# Designing an antibody Fv against an NrdH-like glutaredoxin

Target, an NrdH-like glutaredoxin: MLYEPLMTVYTKPADAVPVCQQCNATKRKLDQLQKDGKLAMYVSIDVTDPANAHVLEMLEARGVRQTPYVIVTQEKGGEGTTELDAWGGYIPDKLVEWAR

Starting Fv (heavy-chain residues marked H:, light-chain L:, target unprefixed, each chain numbered sequentially): VH: QVQLQQSDAELVKPGASVKISCKASGYTFTDYEMHWAKQKPEQGLEWIGYIDPEDGKTKYNEKFKGKATLTADKSSSTAYMQLNSLTSEDSAVYFCKRLGPRHWGQGTTLTVSS VL: DIQMTQSPASLSVSVGETVTITCRASENIDIYLAWYQQKQGKSPQLLVYAAYGLADGVPSRFSGSGSGTQYSLKINSLQSEDFGSYYCQHLWKIPTTFGGGTRLEIK

In silico complex, binder last:
């Protein structure tokens, strides 16, 4: 059974101070892949938003101190999800690999 | 593009059975579970169950075991839901939905009337 | 089974206002939550997937957020076409249950 992978991007907004250049580069690349019809599904989670404070706790528990941080998961029908990949920083080859 | 086309509205008498169809196109039918949901005007949406068209595996919400039977025909890319022993409580709109949140059928209205 | 508690059940608001609708799950659903808009007589239409992702063609005035058990849908600068019903659904495990719905009426 074939399921669409989900990229979840933990990121800072474009107007963050100091600027997160790798966050902005990652967003630009993902937006381009969507415009090109090569990516149907990704989500961005603003780690600076107070509503997302629990996200920082999760990232800290993983030992993550870097934005952007990307986790790729795949839903396996009604039986749950599996993490397929994860990385920190702007890595365009991985973004292209998981865009389909 | 993905499309899920459901059969037409049904008006049936209590005690009868009905079979609602959901014809899939625009993707490989056997690659995705087909899910079903019930909506009554005042009660919102309830998940009924799914069928895996590849092997015919089904799972049901306990509330619908014995009421609903899910089948699929690979050759026509069509999923079916049969509802038995109909009562007025079964009057609702029924939707098919491909695995995930994106693709819904247009709904089939079932009216069970004396 | 995971219970989804959606609030409010109904709202009456004016065009231009900001609206927030919430869903609470009885256990962790780890952002596997969708938001739908449903117009009377139509099927649900996906607004937000995976708690945060805007579906194609959805105006940017819609946004989703949350994690764990608490999730929200926000509509900024409400427009007259935004009235209707809104539902959340978790997609974490079967049964994939729905929130009870929010009827949004424009004053």

Every structure and every effect on binding described here is a computational prediction, not a measurement.

## Light-chain CDR2 and heavy-chain CDR3

Round 1. Where does L:A50→M stand relative to the starting design in predicted binding?

Result: Behind it. This CDR-L2 alanine rests against L6 on a target strand, and with methionine the complex can no longer be modelled reliably. The spot may only have room for a short side chain. The starting design remains the parent, the best so far, on which each swap is made.

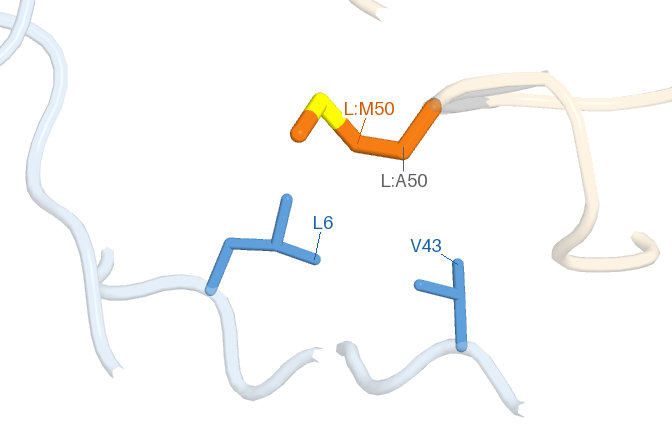
L:A50→M, overlaid on the parent's pose near L6 and V43, with the old side chain gray, the new one orange and target residues blue. Throughout, dashed lines are the polar contacts of just the one model drawn; the text goes by what most predictions agree on, which may be fewer bonds.

Round 2. Is L:G53→E a predicted improvement over the parent?

Result: No, it is a step backward. This CDR-L2 glycine only grazes V43, and the variant has no dependable binding mode. Glutamate may bring unwelcome bulk and charge to a hydrophobic patch.

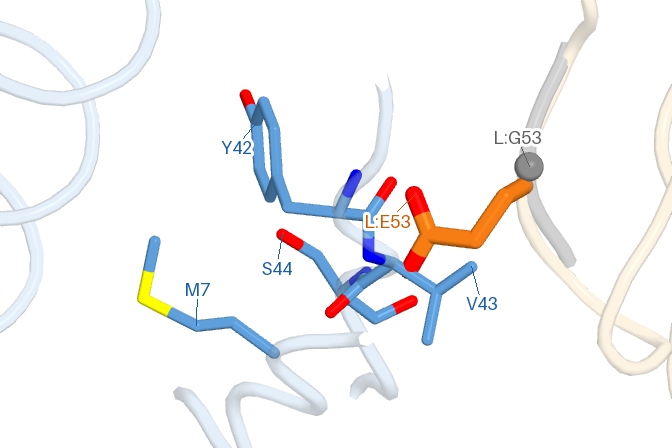
L:G53→E, overlaid on the parent's pose beside Y42, V43 and S44.

Round 3. Is H:L99→S expected to make the binder stick better?

Result: No, predicted binding worsens. The CDR-H3 leucine lies against Y3 and G77, while serine leaves the docking uncertain. A small polar group probably cannot replace leucine's nonpolar contact with the tyrosine ring.

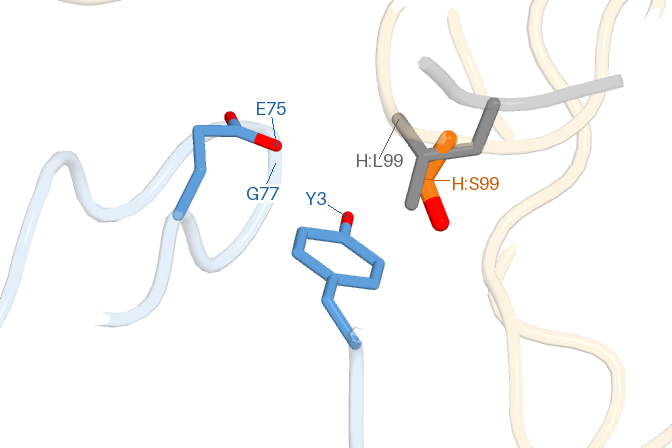
H:L99→S with Y3, E75 and G77.

Round 4. How does L:Y52→W alter the modelled interaction?

Result: It is diminished. This CDR-L2 tyrosine covers V43 and I45 and hydrogen-bonds to N52. Tryptophan, which yields no trustworthy pose, is still aromatic but is larger and lacks the hydroxyl.

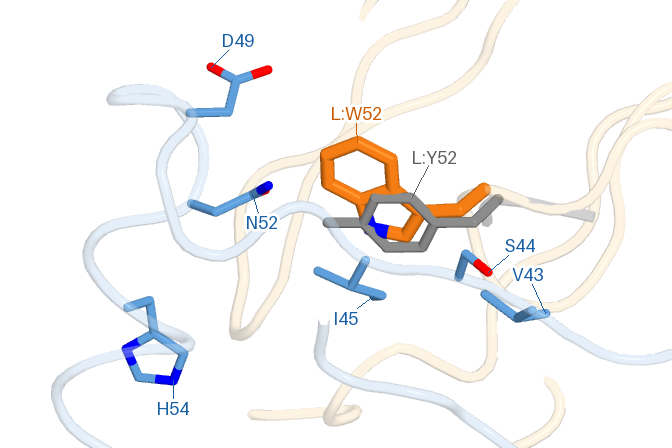
L:Y52→W near V43, I45 and N52.

Round 5. Where does H:R102→G place in predicted binding?

Result: Behind the parent. The CDR-H3 arginine forms a salt bridge with E4 and leans on M41. Glycine can do neither and may loosen the loop, which could explain why the variant finds no clear placement.

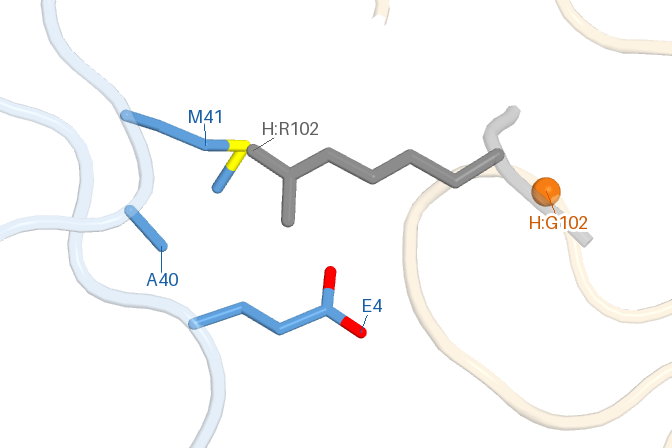
H:R102→G with E4, A40 and M41.

## The light-chain loops along the target's strands

Round 6. Does L:I31→S improve on the parent's predicted binding?

Result: No, it is a step backward. In CDR-L1, isoleucine nestles against T8; with serine, the modelled complex becomes unreliable. The strand surface seems to need a larger, nonpolar partner.

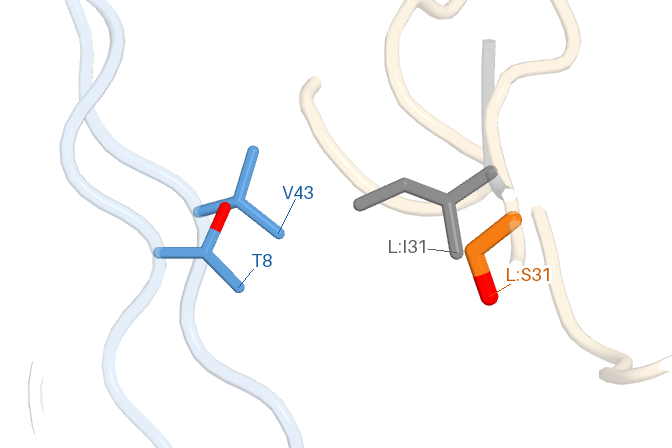
L:I31→S beside T8 and V43.

Round 7. Should L:Y52→L help the binder hold the target?

Result: No, predicted binding is worse, again without a credible pose. Leucine is hydrophobic enough for V43 and I45 but cannot hydrogen-bond to N52. Taken with tryptophan, this suggests that tyrosine's shape, its hydroxyl or both matter.

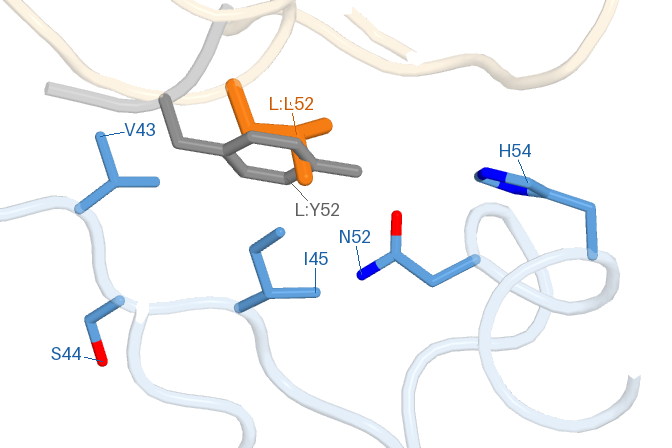
L:Y52→L near V43, I45 and N52.

Round 8. What does L:I94→Y do to the computed interaction?

Result: It weakens it. This CDR-L3 isoleucine just brushes G78, and the tyrosine variant does not dock convincingly. So light a contact explains little, though the ring may crowd the target's turn.

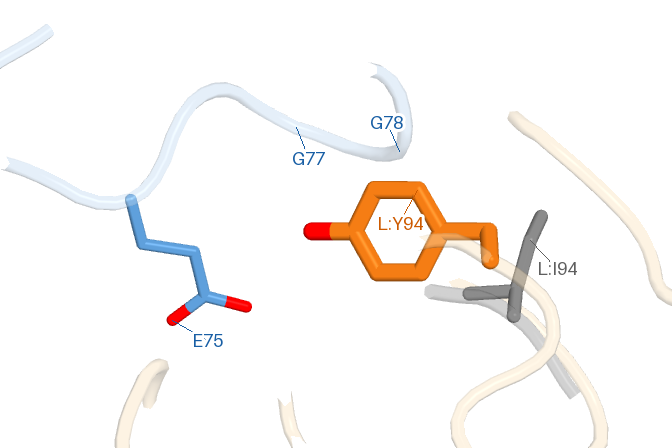
L:I94→Y with E75, G77 and G78.

Round 9. How does L:G53→N compare with the parent in predicted binding?

Result: It falls behind, with its pose unresolved. Neutral asparagine fails beside V43 as glutamate did, so charge alone is an unlikely cause. Glycine's small size or backbone freedom fits both results.

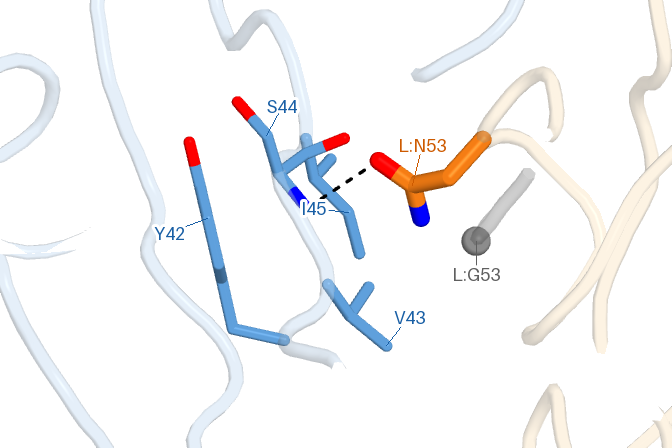
L:G53→N beside Y42, V43 and I45.

Round 10. Is L:Y32→H a predicted improvement?

Result: Yes, and it becomes the parent. The CDR-L1 tyrosine hydrogen-bonds to T73 and touches T81. Histidine keeps these contacts and also presses against T73, while L:W92 gains hydrogen bonds to T81, including one between backbones. The smaller polar ring may let the light chain settle closer.

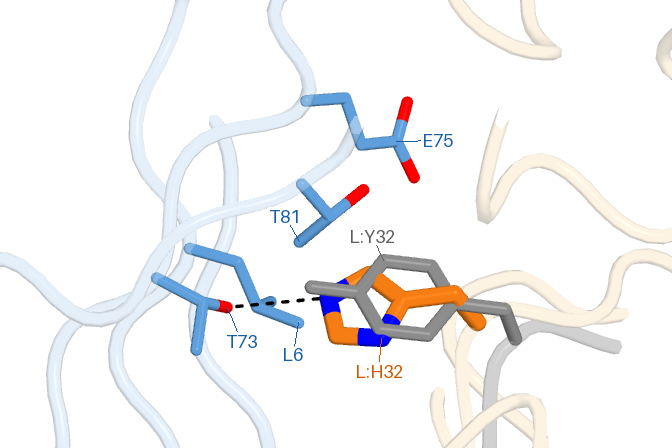
L:Y32→H with T73, E75 and T81.

Round 11. Is L:K93→S expected to tighten binding?

Result: Yes, predicted binding improves, and the swap is carried forward. Lysine and serine alike only skim G80 from CDR-L3, but L:H32 now hydrogen-bonds to E75. The benefit looks indirect, perhaps a small adjustment of neighboring loops.

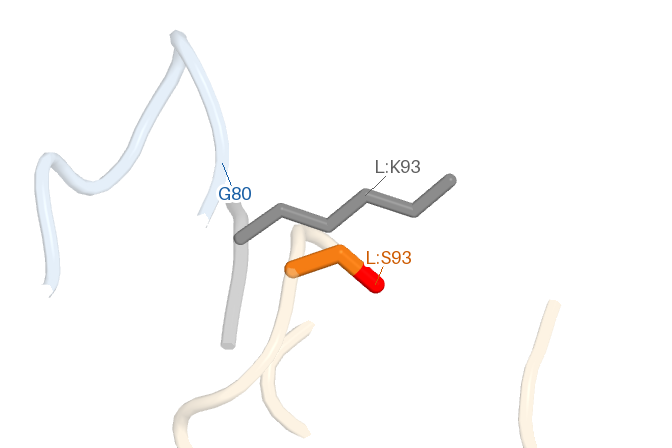
L:K93→S near G80.

## The framework and the rim of the interface

Round 12. How does L:Y49→W change the modelled interaction?

Result: It is greatly diminished. This framework tyrosine spans M41 and V43, whereas tryptophan keeps only M41. The L:H32 bond to E75 and the contact of L:S67 with H54 also disappear, suggesting that the larger ring displaces the light chain.

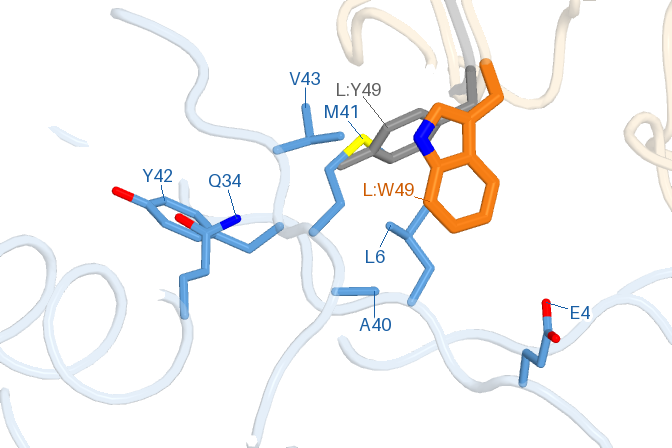
L:Y49→W with M41, Y42 and V43.

Round 13. Where does H:P101→K/L:D30→H/L:Y49→W stand in predicted binding?

Result: Ahead of the parent, so all three swaps are kept. In CDR-H3, proline's faint contact with E75 gives way to a lysine with no lasting partner. In CDR-L1, histidine grazes the helix residue M58, where aspartate made no steady contact. L:W49 again holds M41 without V43.

The pose shifts, and acidic E79 gains a hydrogen bond from H:Y50 and salt bridges from H:K57 and H:K59. Contacts of L:A50 with L6, L:Y52 with N52 and L:S67 with H54 are lost. The grip on E79 plausibly outweighs these losses, but no single swap can be credited. A tryptophan that is harmful alone can belong to a favorable combination.

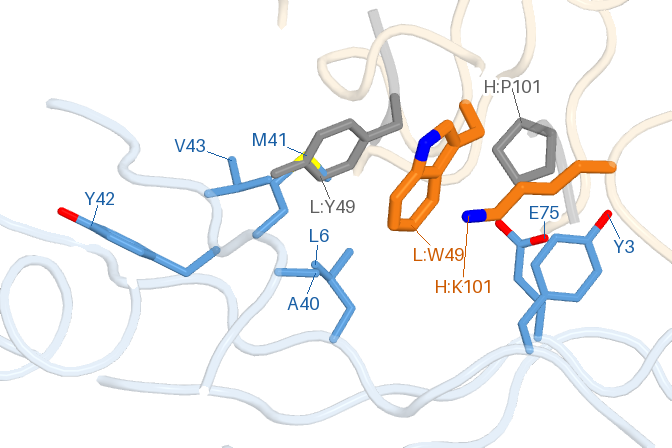
L:Y49→W and H:P101→K with Y3, M41, V43 and E75.

Round 14. Is L:N28→L predicted to improve on the new parent?

Result: No, it is on par and is not kept. At this CDR-L1 position, leucine turns a glancing touch on M58 into real packing, and H:L99, H:G100 and L:L91 pick up contacts with M1. Added contacts at the rim need not mean better predicted binding.

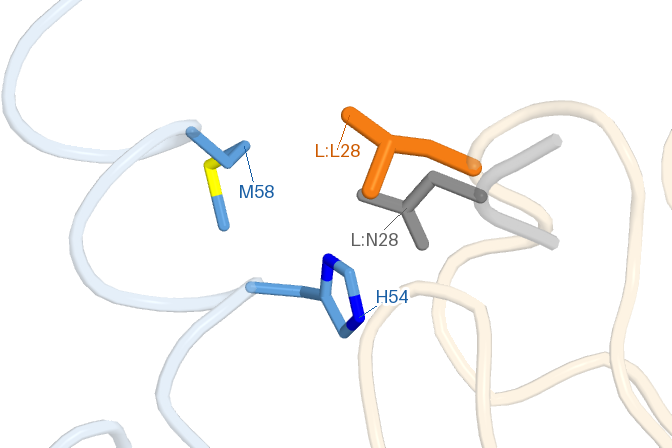
L:N28→L beside H54 and M58.

## Light-chain CDR3 and other loop positions

Round 15. Should L:Y52→D/L:L91→Y/L:I94→L make the binder stick better?

Result: No, predicted binding is far worse, and no reliable pose emerges. In the parent, L:Y52 covers V43 and I45, L:L91 lies against E75 with a backbone hydrogen bond to T81, and L:I94 rests on G78 and E79. Putting aspartate on a hydrophobic patch is a reasonable suspect, but the three effects cannot be separated.

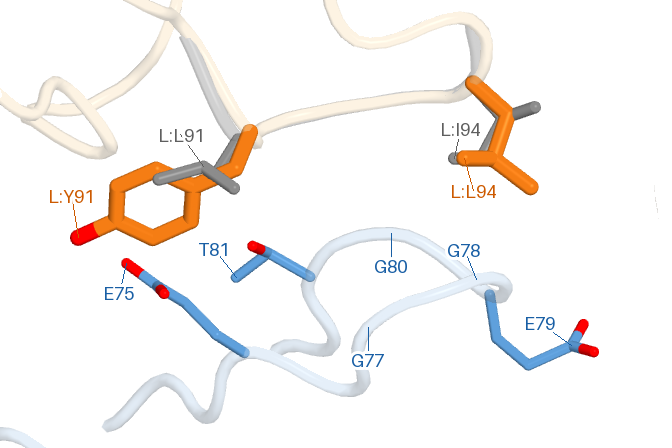
L:I94→L and L:L91→Y, overlaid on the parent's pose near E75, G78, E79 and T81.

Round 16. How does L:W92→Q affect the computed interaction?

Result: It is sharply diminished. Glutamine preserves this CDR-L3 position's backbone hydrogen bond with T81 but loses tryptophan's packing against that residue. The broad ring appears to supply something the backbone bond cannot.

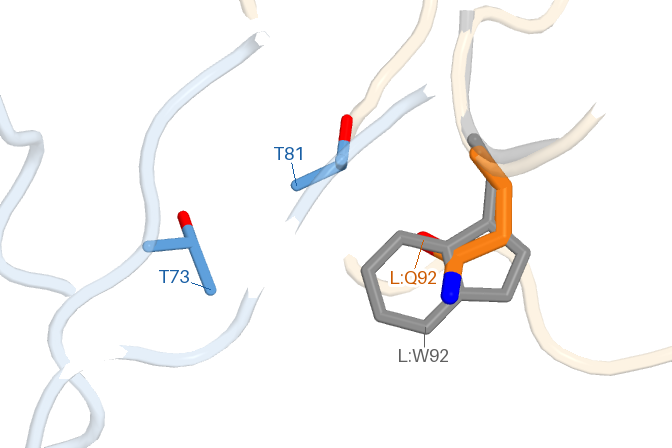
L:W92→Q with T73 and T81.

Round 17. Where does L:L91→H sit in predicted binding?

Result: Level with the parent, which stays. Histidine, like leucine, lies against E75 and keeps the backbone bond to T81. That bond needs no particular side chain, which may help explain the tolerance.

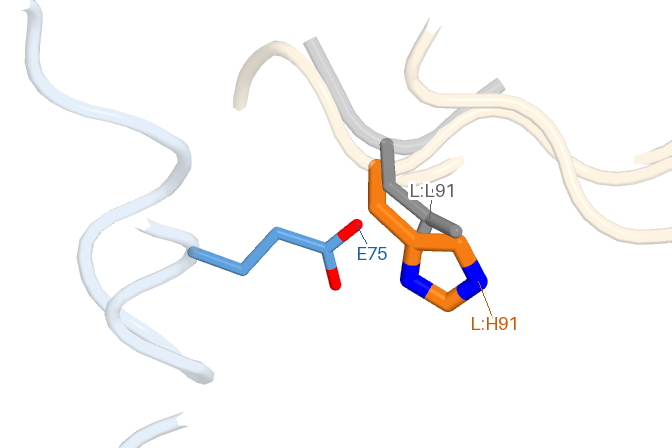
L:L91→H beside E75.

Round 18. Is H:Y32→F a predicted improvement?

Result: No, it is about even and is not adopted. Neither ring at this CDR-H1 position makes sustained contact with the target. The backbone bond from H:G100 to Y3 is lost, at no evident cost.

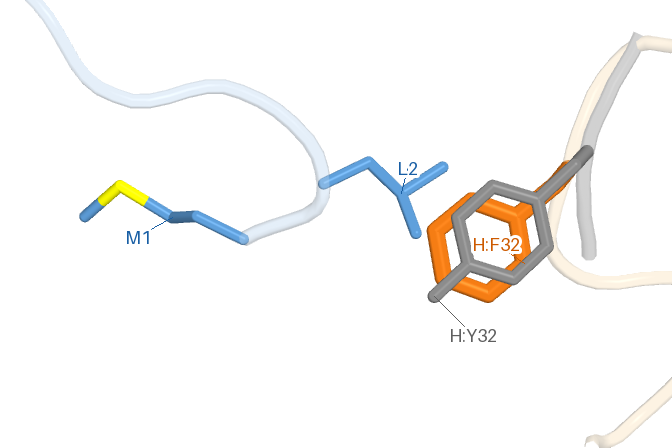
H:Y32→F near M1 and L2.

## What this target wants from a binder

The best design comes from round 13 and carries H:P101→K/L:D30→H/L:Y32→H/L:Y49→W/L:K93→S. It is predicted to bind far better than the start, with a confidently modelled interface.

Its sequence: VH: QVQLQQSDAELVKPGASVKISCKASGYTFTDYEMHWAKQKPEQGLEWIGYIDPEDGKTKYNEKFKGKATLTADKSSSTAYMQLNSLTSEDSAVYFCKRLGKRHWGQGTTLTVSS VL: DIQMTQSPASLSVSVGETVTITCRASENIHIHLAWYQQKQGKSPQLLVWAAYGLADGVPSRFSGSGSGTQYSLKINSLQSEDFGSYYCQHLWSIPTTFGGGTRLEIK

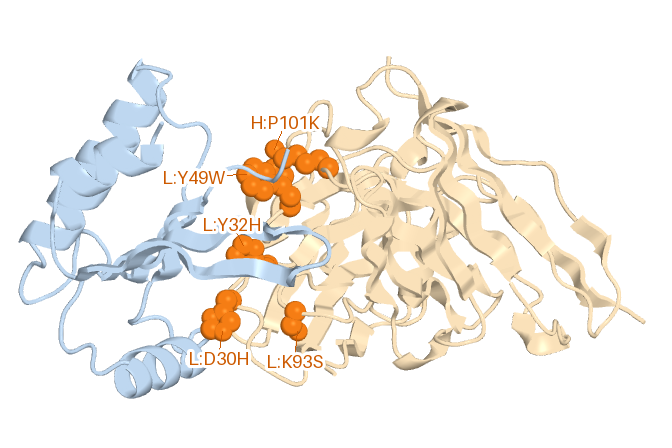
The final complex, with the target pale blue, the binder pale orange and side chains that differ from the start as orange spheres.

The predictions favor nonpolar cover for the strand surface at T8, V43 and I45, supplied by isoleucine at L:31 and tyrosine at L:52, along with leucine at H:99 against Y3. Around T73, E75 and T81, they favor a compact hydrogen-bonding histidine at L:32 and a broad tryptophan at L:92, with serine preferred to lysine at L:93. In the final pose E79 is held by H:K57, H:K59 and H:Y50, so positive charge and hydrogen-bond donors appear to suit it, although those positions were never varied.

The predictions argue against enlarging L:A50, L:G53 or L:I94, replacing L:Y52, or trimming L:I31, H:L99 or H:R102, though these were mostly tested in the starting design. Tryptophan at L:49, against M41, is favored only in company with the other round 13 swaps. L:28, L:91 and H:32 each tolerate the single swap tried there, without predicted gain.